The surface that this nanobody covers joins a stretch of helix, bearing leucines and basic side chains, to neighboring strands and a proline-containing loop. It belongs to the Filamentation induced by cAMP protein Fic-like C-terminal domain-containing protein from Bacillota.

Target sequence: MGEDENNKGAINESVQKLLNVMGNESLPLIEIMRRLNLSHKPTFRKNYLLPALNLQLIEMTIPDKPNSRNQKYRKRT

Starting nanobody: EVQLVESGGGLVQPGGSLRLSCAASGFSLKYYILSWVRQAPGKGLEWVSYILLGNSYTNYADSVKGRFTISRDNSKNTLYLQMNSLRAEDTASYYCARSEIGEEEPDVWGQGTLVTVSS

This is the structural model for those sequences.
């Protein structure tokens, strides 16, 4: 019952770090991870990337093909 | 243990409606890209729609936009496809698929459910 509320606060901090390292660039997943000094993809997806997408603070550059090998991410303006 | 199971297919007349379900087990839907993909008889796979996370972050193939609606119910761990204004060209086996964001291919597929649109 309170688990989602507690995670929301931590997710906001992680998302802010993600936004900070991205600046105004379009970046592939691996480069965002590198800038965050993260090497574990599941942790990055769960705590950084997916929350940022879910909050609509970033977007995919190729939304029609979410699994594209050329996929990059950028801040929404 | 990780499974996707589609249901709800059947025979329907043109202009009719049908609701497909995709029940997930062994994982939570909220952490993955969920997709509907269809295969018409004798044809290749055609992406239909996807939904990402718990927000209304959805997209559709042009051929179904405005007629089909993807959704999910987290409490039932189930993905849905509401299909309205069905046409003969919508006849296909419909599959749900799970993808990890940042990976090129789905890693889990259902077995499919057949939808036949015929007079």
């Amino acid at each position: 019952m309170g688990e989602d509320e507690n995670n929301k606060g931590a997710i906001n901090e992680s998302v802010q770090k993600l936004l900070n390292v991205m600046g105004n660039e379009s970046l592939p997943l691996i480069e965002i991870m590198r800038r965050l000094n993260l090497s574990h993809k599941p942790t990055f997806r769960k705590n950084y990337l997916l929350p940022a997408l879910n909050l609509q603070l970033i977007e995919m550059t190729i939304p029609d093909k979410p699994n594209s090998r050329n996929q990059k991410y950028r801040k929404r303006t | 243990e990780v499974q996707l199971v589609e249901s709800g297919g059947g025979l329907v007349q043109p202009g009719g409606s049908l609701r497909l379900s995709c029940a997930a087990s062994g994982f939570s839907l909220k952490y993955y890209i969920l997709s509907w993909v269809r295969q018409a008889p004798g044809k290749g796979l055609e992406w239909v729609s996807y939904i990402l996370l718990g927000n209304s972050y959805t997209n559709y193939a042009d051929s179904v936009k405005g007629r089909f609606t993807i959704s999910r119910d987290n409490s039932k761990n189930t993905l849905y496809l509401q299909m309205n204004s069905l046409r003969a060209e919508d006849t296909a086996s419909y599959y749900c698929a799970r993808s990890e964001i940042g990976e090129e291919e789905p890693d889990v597929w259902g077995q499919g459910t057949l939808v036949t649109v015929s007079s």

Numbering runs sequentially along each chain and follows no antibody scheme. All structures and effects on binding described here are computed predictions, with no laboratory measurement behind them.

At the start, CDR1 and CDR2 of the binder meet the target loop around P66, and CDR2 also reaches target L50, L53 and N54. CDR3 sets I101 against target L49 and L50, and its glutamates pair with target K41, R45 and R69. Each trial modifies the current lead, the best design so far.

Trial 1 makes the replacements Y31->W in CDR1 and L52->F in CDR2, and predicted affinity increases greatly. Binder Y31 only grazes target L50, whereas tryptophan rests against both L50 and N54. Binder L52 brushes target L50, L53 and M60, while phenylalanine sits firmly on the two leucines. The larger rings probably cover this nonpolar helix face more fully, though their separate shares are unknown. Both are carried forward.

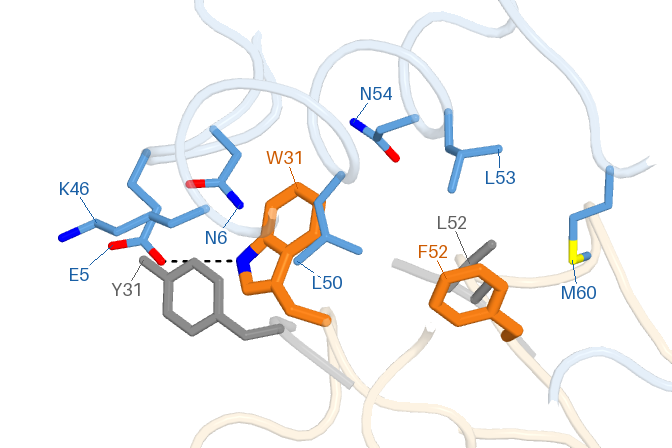
Y31->W and L52->F beside target L50, L53 and N54, with old side chains gray, new ones orange and target residues blue. These views use one predicted model apiece and draw its polar contacts as dashes; the description keeps to bonds found in a majority of the models.

Trial 2 combines F52->W with E103->M in CDR3 and ranks far worse than the current lead. Binder E103 forms salt bridges with target K41 and R45, which neutral methionine cannot do, and tryptophan may be too bulky for the place F52 holds on the target leucines. The variant has no reliable modelled position, so both explanations are inferences.

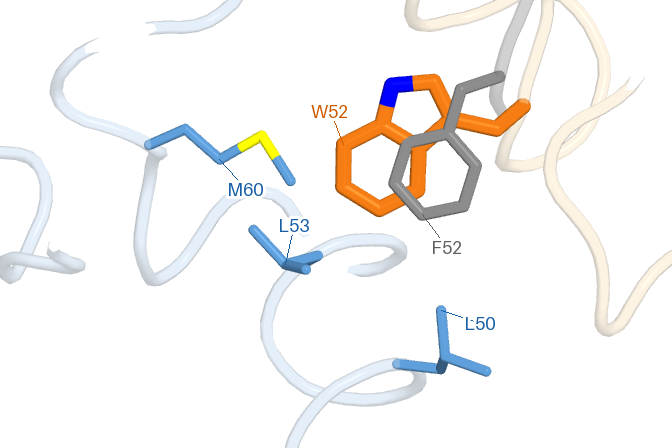
F52->W with target L50, L53 and M60.

In trial 3, S99->A and E103->R are predicted to impair binding severely. Binder S99 has only a marginal contact with target N67 to lose. Arginine at 103, however, reverses the charge facing target K41 and R45, making repulsion a plausible cause. The complex is too uncertain to show new contacts.

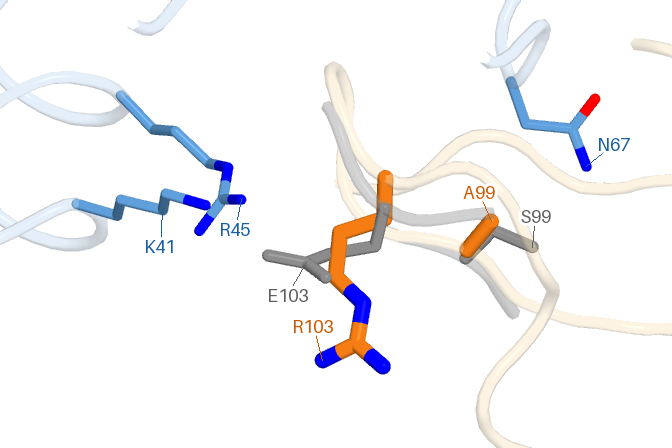
S99->A and E103->R near target K41, R45 and N67.

Trial 4 introduces S56->L in CDR2 and I101->V in CDR3, and scores above the current lead. Leucine lies against target Q56, which serine scarcely reaches. Valine, one carbon smaller than isoleucine, preserves the backbone hydrogen bond to target R45 and the packing against R45, L49 and L50. The added surface at 56 may explain the gain, but neither replacement is tested alone. Both join the current lead.

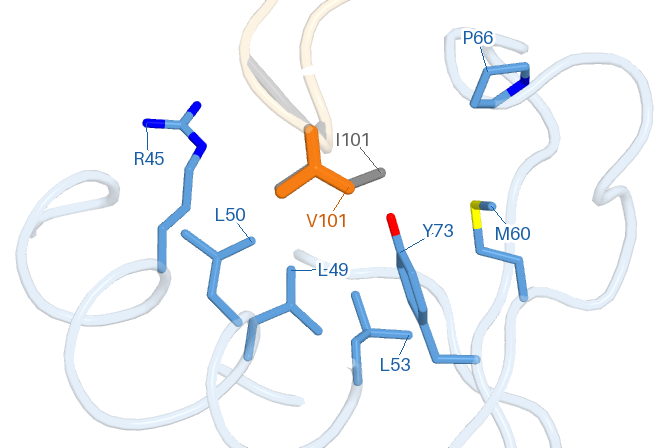
I101->V among target R45, L49, L50 and Y73.

With F52->Y and E104->Y, trial 5 is far inferior by the score. The ring at 52 leaves target L50 and L53 for M60 and P66, perhaps because its new hydroxyl suits the leucine surface poorly. Tyrosine at 104 keeps the contact with target R69 and adds S68. Elsewhere, binder W31, Y57 and V101 lose their packing against target N54, M60 and R45, respectively, suggesting a wider shift.

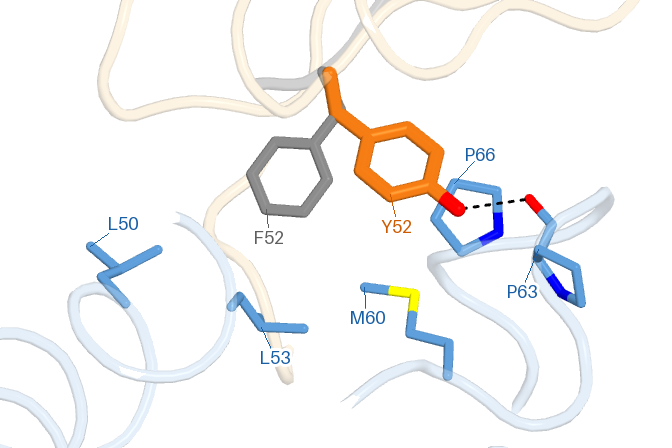
F52->Y with target L50, L53, M60 and P66.

Trial 6 pairs W31->Y with G54->N, and predicted affinity decreases sharply. Tyrosine still covers target L50 but no longer spans to target N54, and binder V101 loses target L50. A new contact between binder Y50 and target D64 evidently does not compensate. Binder position 54 has no stable partner in either form, yet replacing glycine could strain the CDR2 turn, so the smaller ring need not be the whole cause.

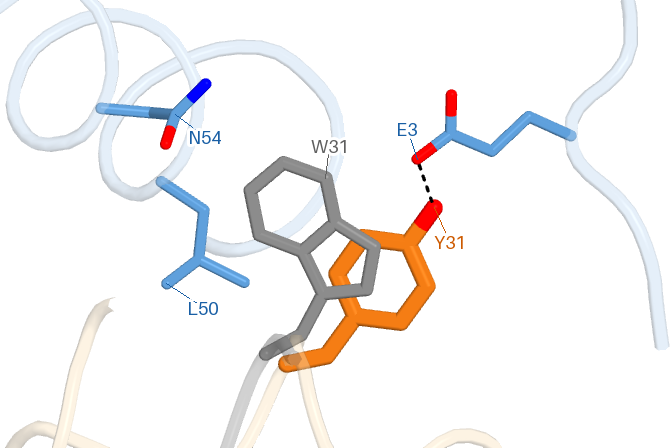
W31->Y beside target L50 and N54.

Trial 7, with Y50->W and E103->L, scores far below the current lead. Binder Y50 lies against target P66 and hydrogen bonds to the backbone of P63, and tryptophan may crowd that loop. Leucine at 103 offers no charge to target K41 and R45. No dependable binding arrangement emerges against which to check either idea.

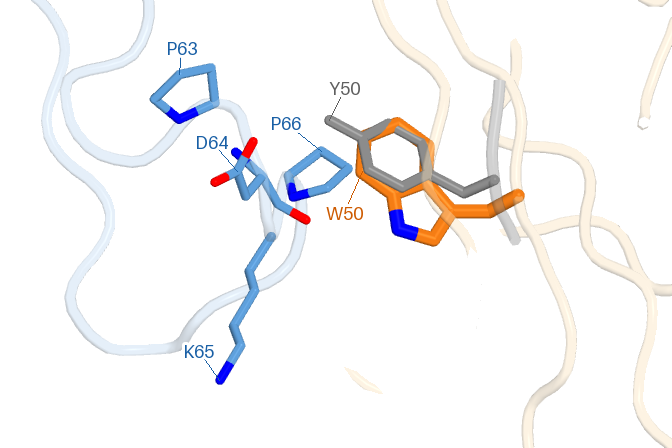
Y50->W at the target loop from P63 to P66.

The CDR3 replacements V101->P and G102->I in trial 8 are predicted to impair binding greatly. Proline still touches target R45 and L49, but gives up L50 and the backbone hydrogen bond to R45. Isoleucine presses against target L29, K41 and R45, where glycine makes only glancing contacts. Proline lacks an amide hydrogen, and both new residues restrict the backbone, so the cost in loop geometry probably outweighs the added packing.

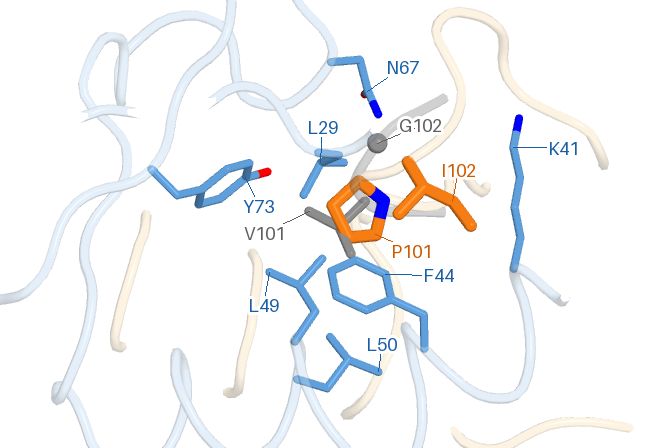
V101->P and G102->I among target L29, K41, L49 and L50.

Trial 9 makes K30->S and Y50->H and ranks about level with the current lead, which is retained. Position 30 loses only a faint contact with target N54. Histidine keeps a ring against target P66 but drops the hydrogen bond to P63. Meanwhile, binder Y57 gains a hydrogen bond to the backbone of target M60, and binder V101 stops packing against target R45. The bond to P63 thus appears dispensable, or at least replaceable.

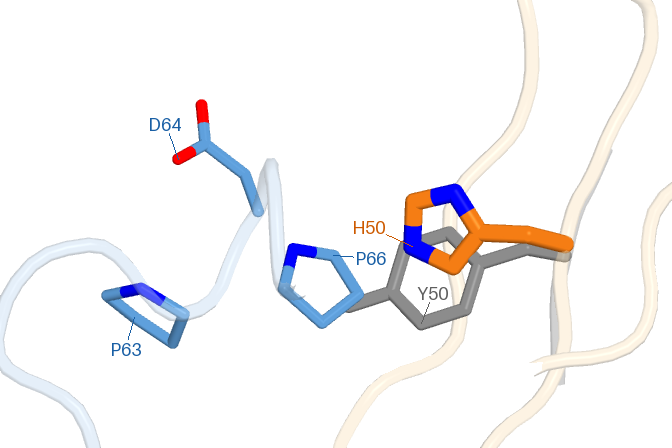
Y50->H near target P63, D64 and P66.

In trial 10, K30->Q and V101->M make predicted affinity decrease. Glutamine finds no lasting partner in place of lysine's light touch on target N54. Methionine retains the backbone bond to target R45 and the contact with L49, but trades packing against R45 and L50 for M60 and Y73. Binder W31 loses target N54, while binder Y57 gains a bond to the backbone of target L53. The longer side chain may seat the binder differently.

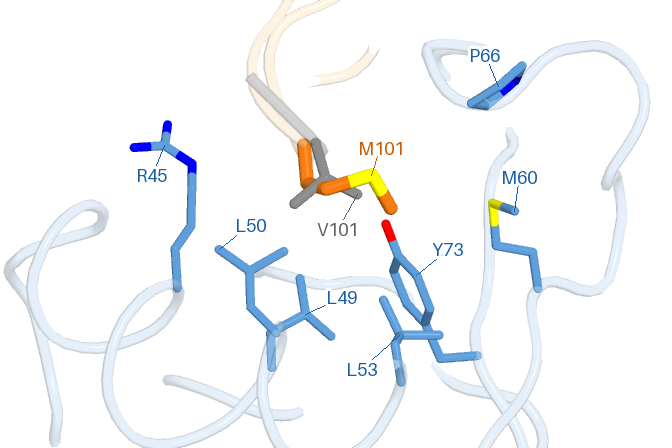
V101->M among target R45, L49, L50, M60 and Y73.

Trial 11 applies Y50->N and L53->G to CDR2 and ranks much worse. Asparagine stays against target P66 without bonding to P63, and glycine removes the packing of binder L53 against target L53 and N54. Binder Y57 and N59 gain hydrogen bonds to the target backbone, but V101 loses its packing with target R45 and L49. Since trial 9 tolerates losing the P63 bond, the missing leucine or ring is the likelier cause.

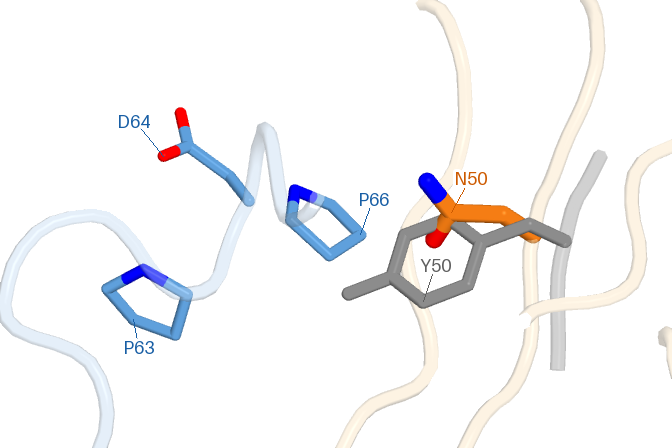
Y50->N near target P63, D64 and P66.

With F52->L and S99->G, trial 12 scores far below the current lead. Leucine abandons target L50 and L53 and merely skims P66, while glycine loses serine's slight contact with target N67. Binder I33, L53 and Y57 pick up contacts, but W31 loses target N54 and V101 loses packing with target R45 and L50. This fits a role for F52 in seating the binder, although a more flexible CDR3 could contribute.

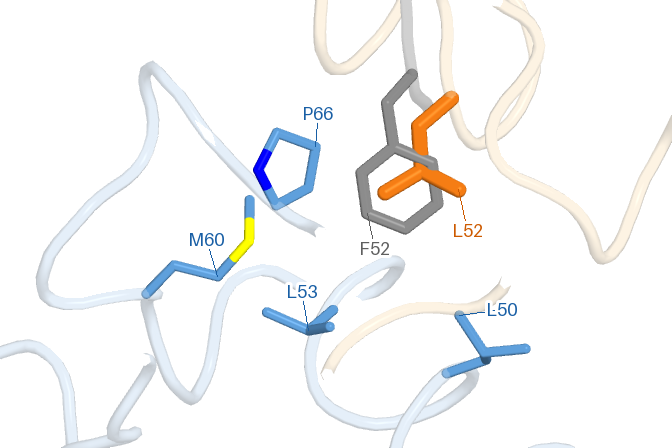
F52->L with target L50, L53, M60 and P66.

Trial 13 brings in L56->E and E103->P, and predicted affinity decreases steeply. Glutamate puts a charge where leucine lies against target Q56. Proline removes the partner of target K41 and R45 and may disturb the backbone hydrogen bond to target N67. These remain chemical expectations, because the variant cannot be placed on the target with confidence.

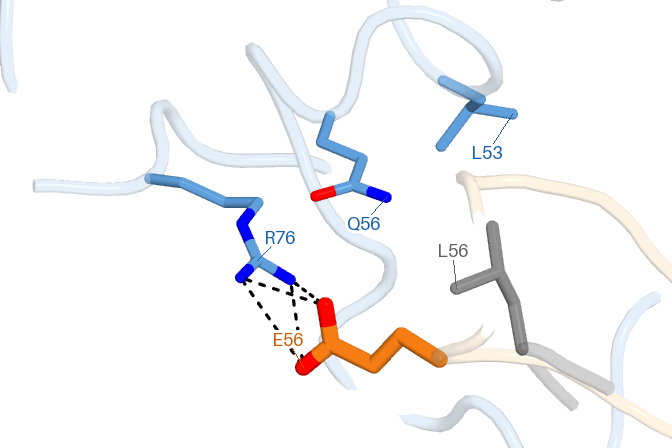
L56->E beside target L53, Q56 and R76.

Trial 14, with G102->D and E103->D, is inferior by the score. Binder D102 touches target L29 and takes over the salt bridges to K41 and R45, while the shortened D103 keeps only its backbone bond to target N67. Binder I33 and E104 gain contacts, but V101 loses its bond to target R45 and its packing with L49 and L50. Pairing the same charges from another position seems to pull CDR3 off the leucines.

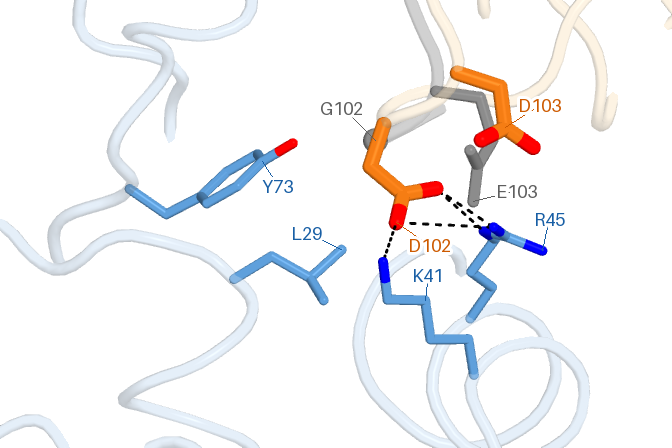
G102->D and E103->D near target L29, K41, R45 and Y73.

In trial 15, the CDR2 replacements N55->G and T58->I are predicted to improve binding. Neither position holds a persistent contact with the target before or after, although binder V101 now also rests against target Y73. Direct contacts at the replaced sites do not explain the result; an effect on loop shape is possible. Both are carried forward.

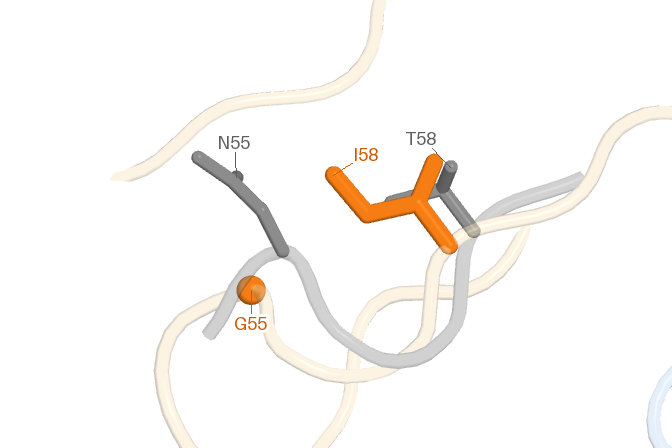
N55->G and T58->I, with no target residue near enough to be drawn.

Trial 16 combines Y50->F with F52->R and ranks far worse than the current lead. Phenylalanine lacks the hydroxyl for bonding to the backbone of target P63, and arginine brings a charge to the nonpolar surface of target L50 and L53. The latter seems more costly in light of trial 9, but the modelled complex is too uncertain to tell.

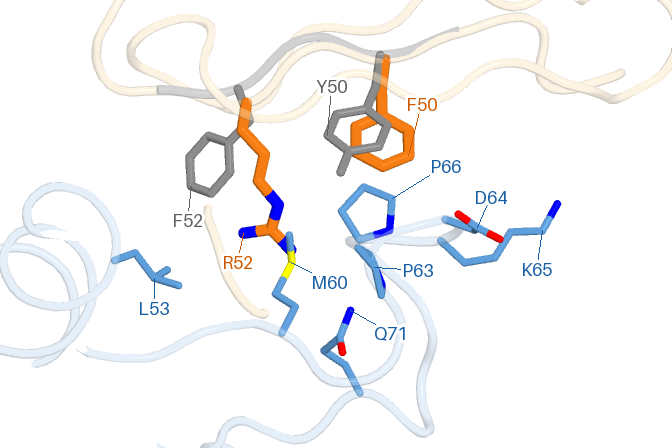
Y50->F and F52->R laid onto the earlier design's pose, near target L53, M60, P63 and P66.

The best design overall comes from trial 15 and carries Y31->W, L52->F, N55->G, S56->L, T58->I and I101->V. It ranks far better than the start, and its interface is predicted with confidence.

Final nanobody: EVQLVESGGGLVQPGGSLRLSCAASGFSLKWYILSWVRQAPGKGLEWVSYIFLGGLYINYADSVKGRFTISRDNSKNTLYLQMNSLRAEDTASYYCARSEVGEEEPDVWGQGTLVTVSS

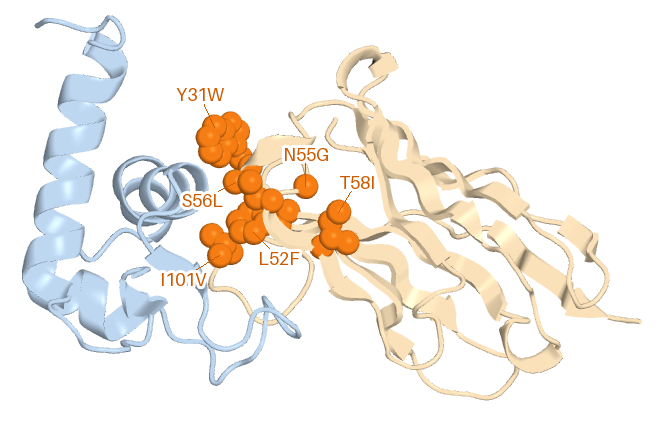
The whole final complex, with the target pale blue, the binder pale orange and side chains that differ from the start as orange spheres.

The predictions favor a binder that covers target L50, L53, N54 and Q56 with large, mostly nonpolar side chains: tryptophan at 31, phenylalanine at 52, and leucines at 53 and 56. Against target P66, they favor a modest ring at binder position 50, either tyrosine or histidine. In CDR3, they favor a compact branched residue at 101, packed against target L49 and L50 with its backbone bonded to R45, followed by glycine at 102 and a glutamate at 103 that pairs with target K41 and R45.

Because the replacements come in pairs, the warnings about single positions are inferences. The predictions disfavor removing or relocating the charge at 103, exchanging F52 for a smaller, larger or more polar residue, stripping the side chain from binder position 53, and putting proline at 101 or 103. They also weigh against gaining new contacts at the expense of those that binder W31 and V101 make with the target helix.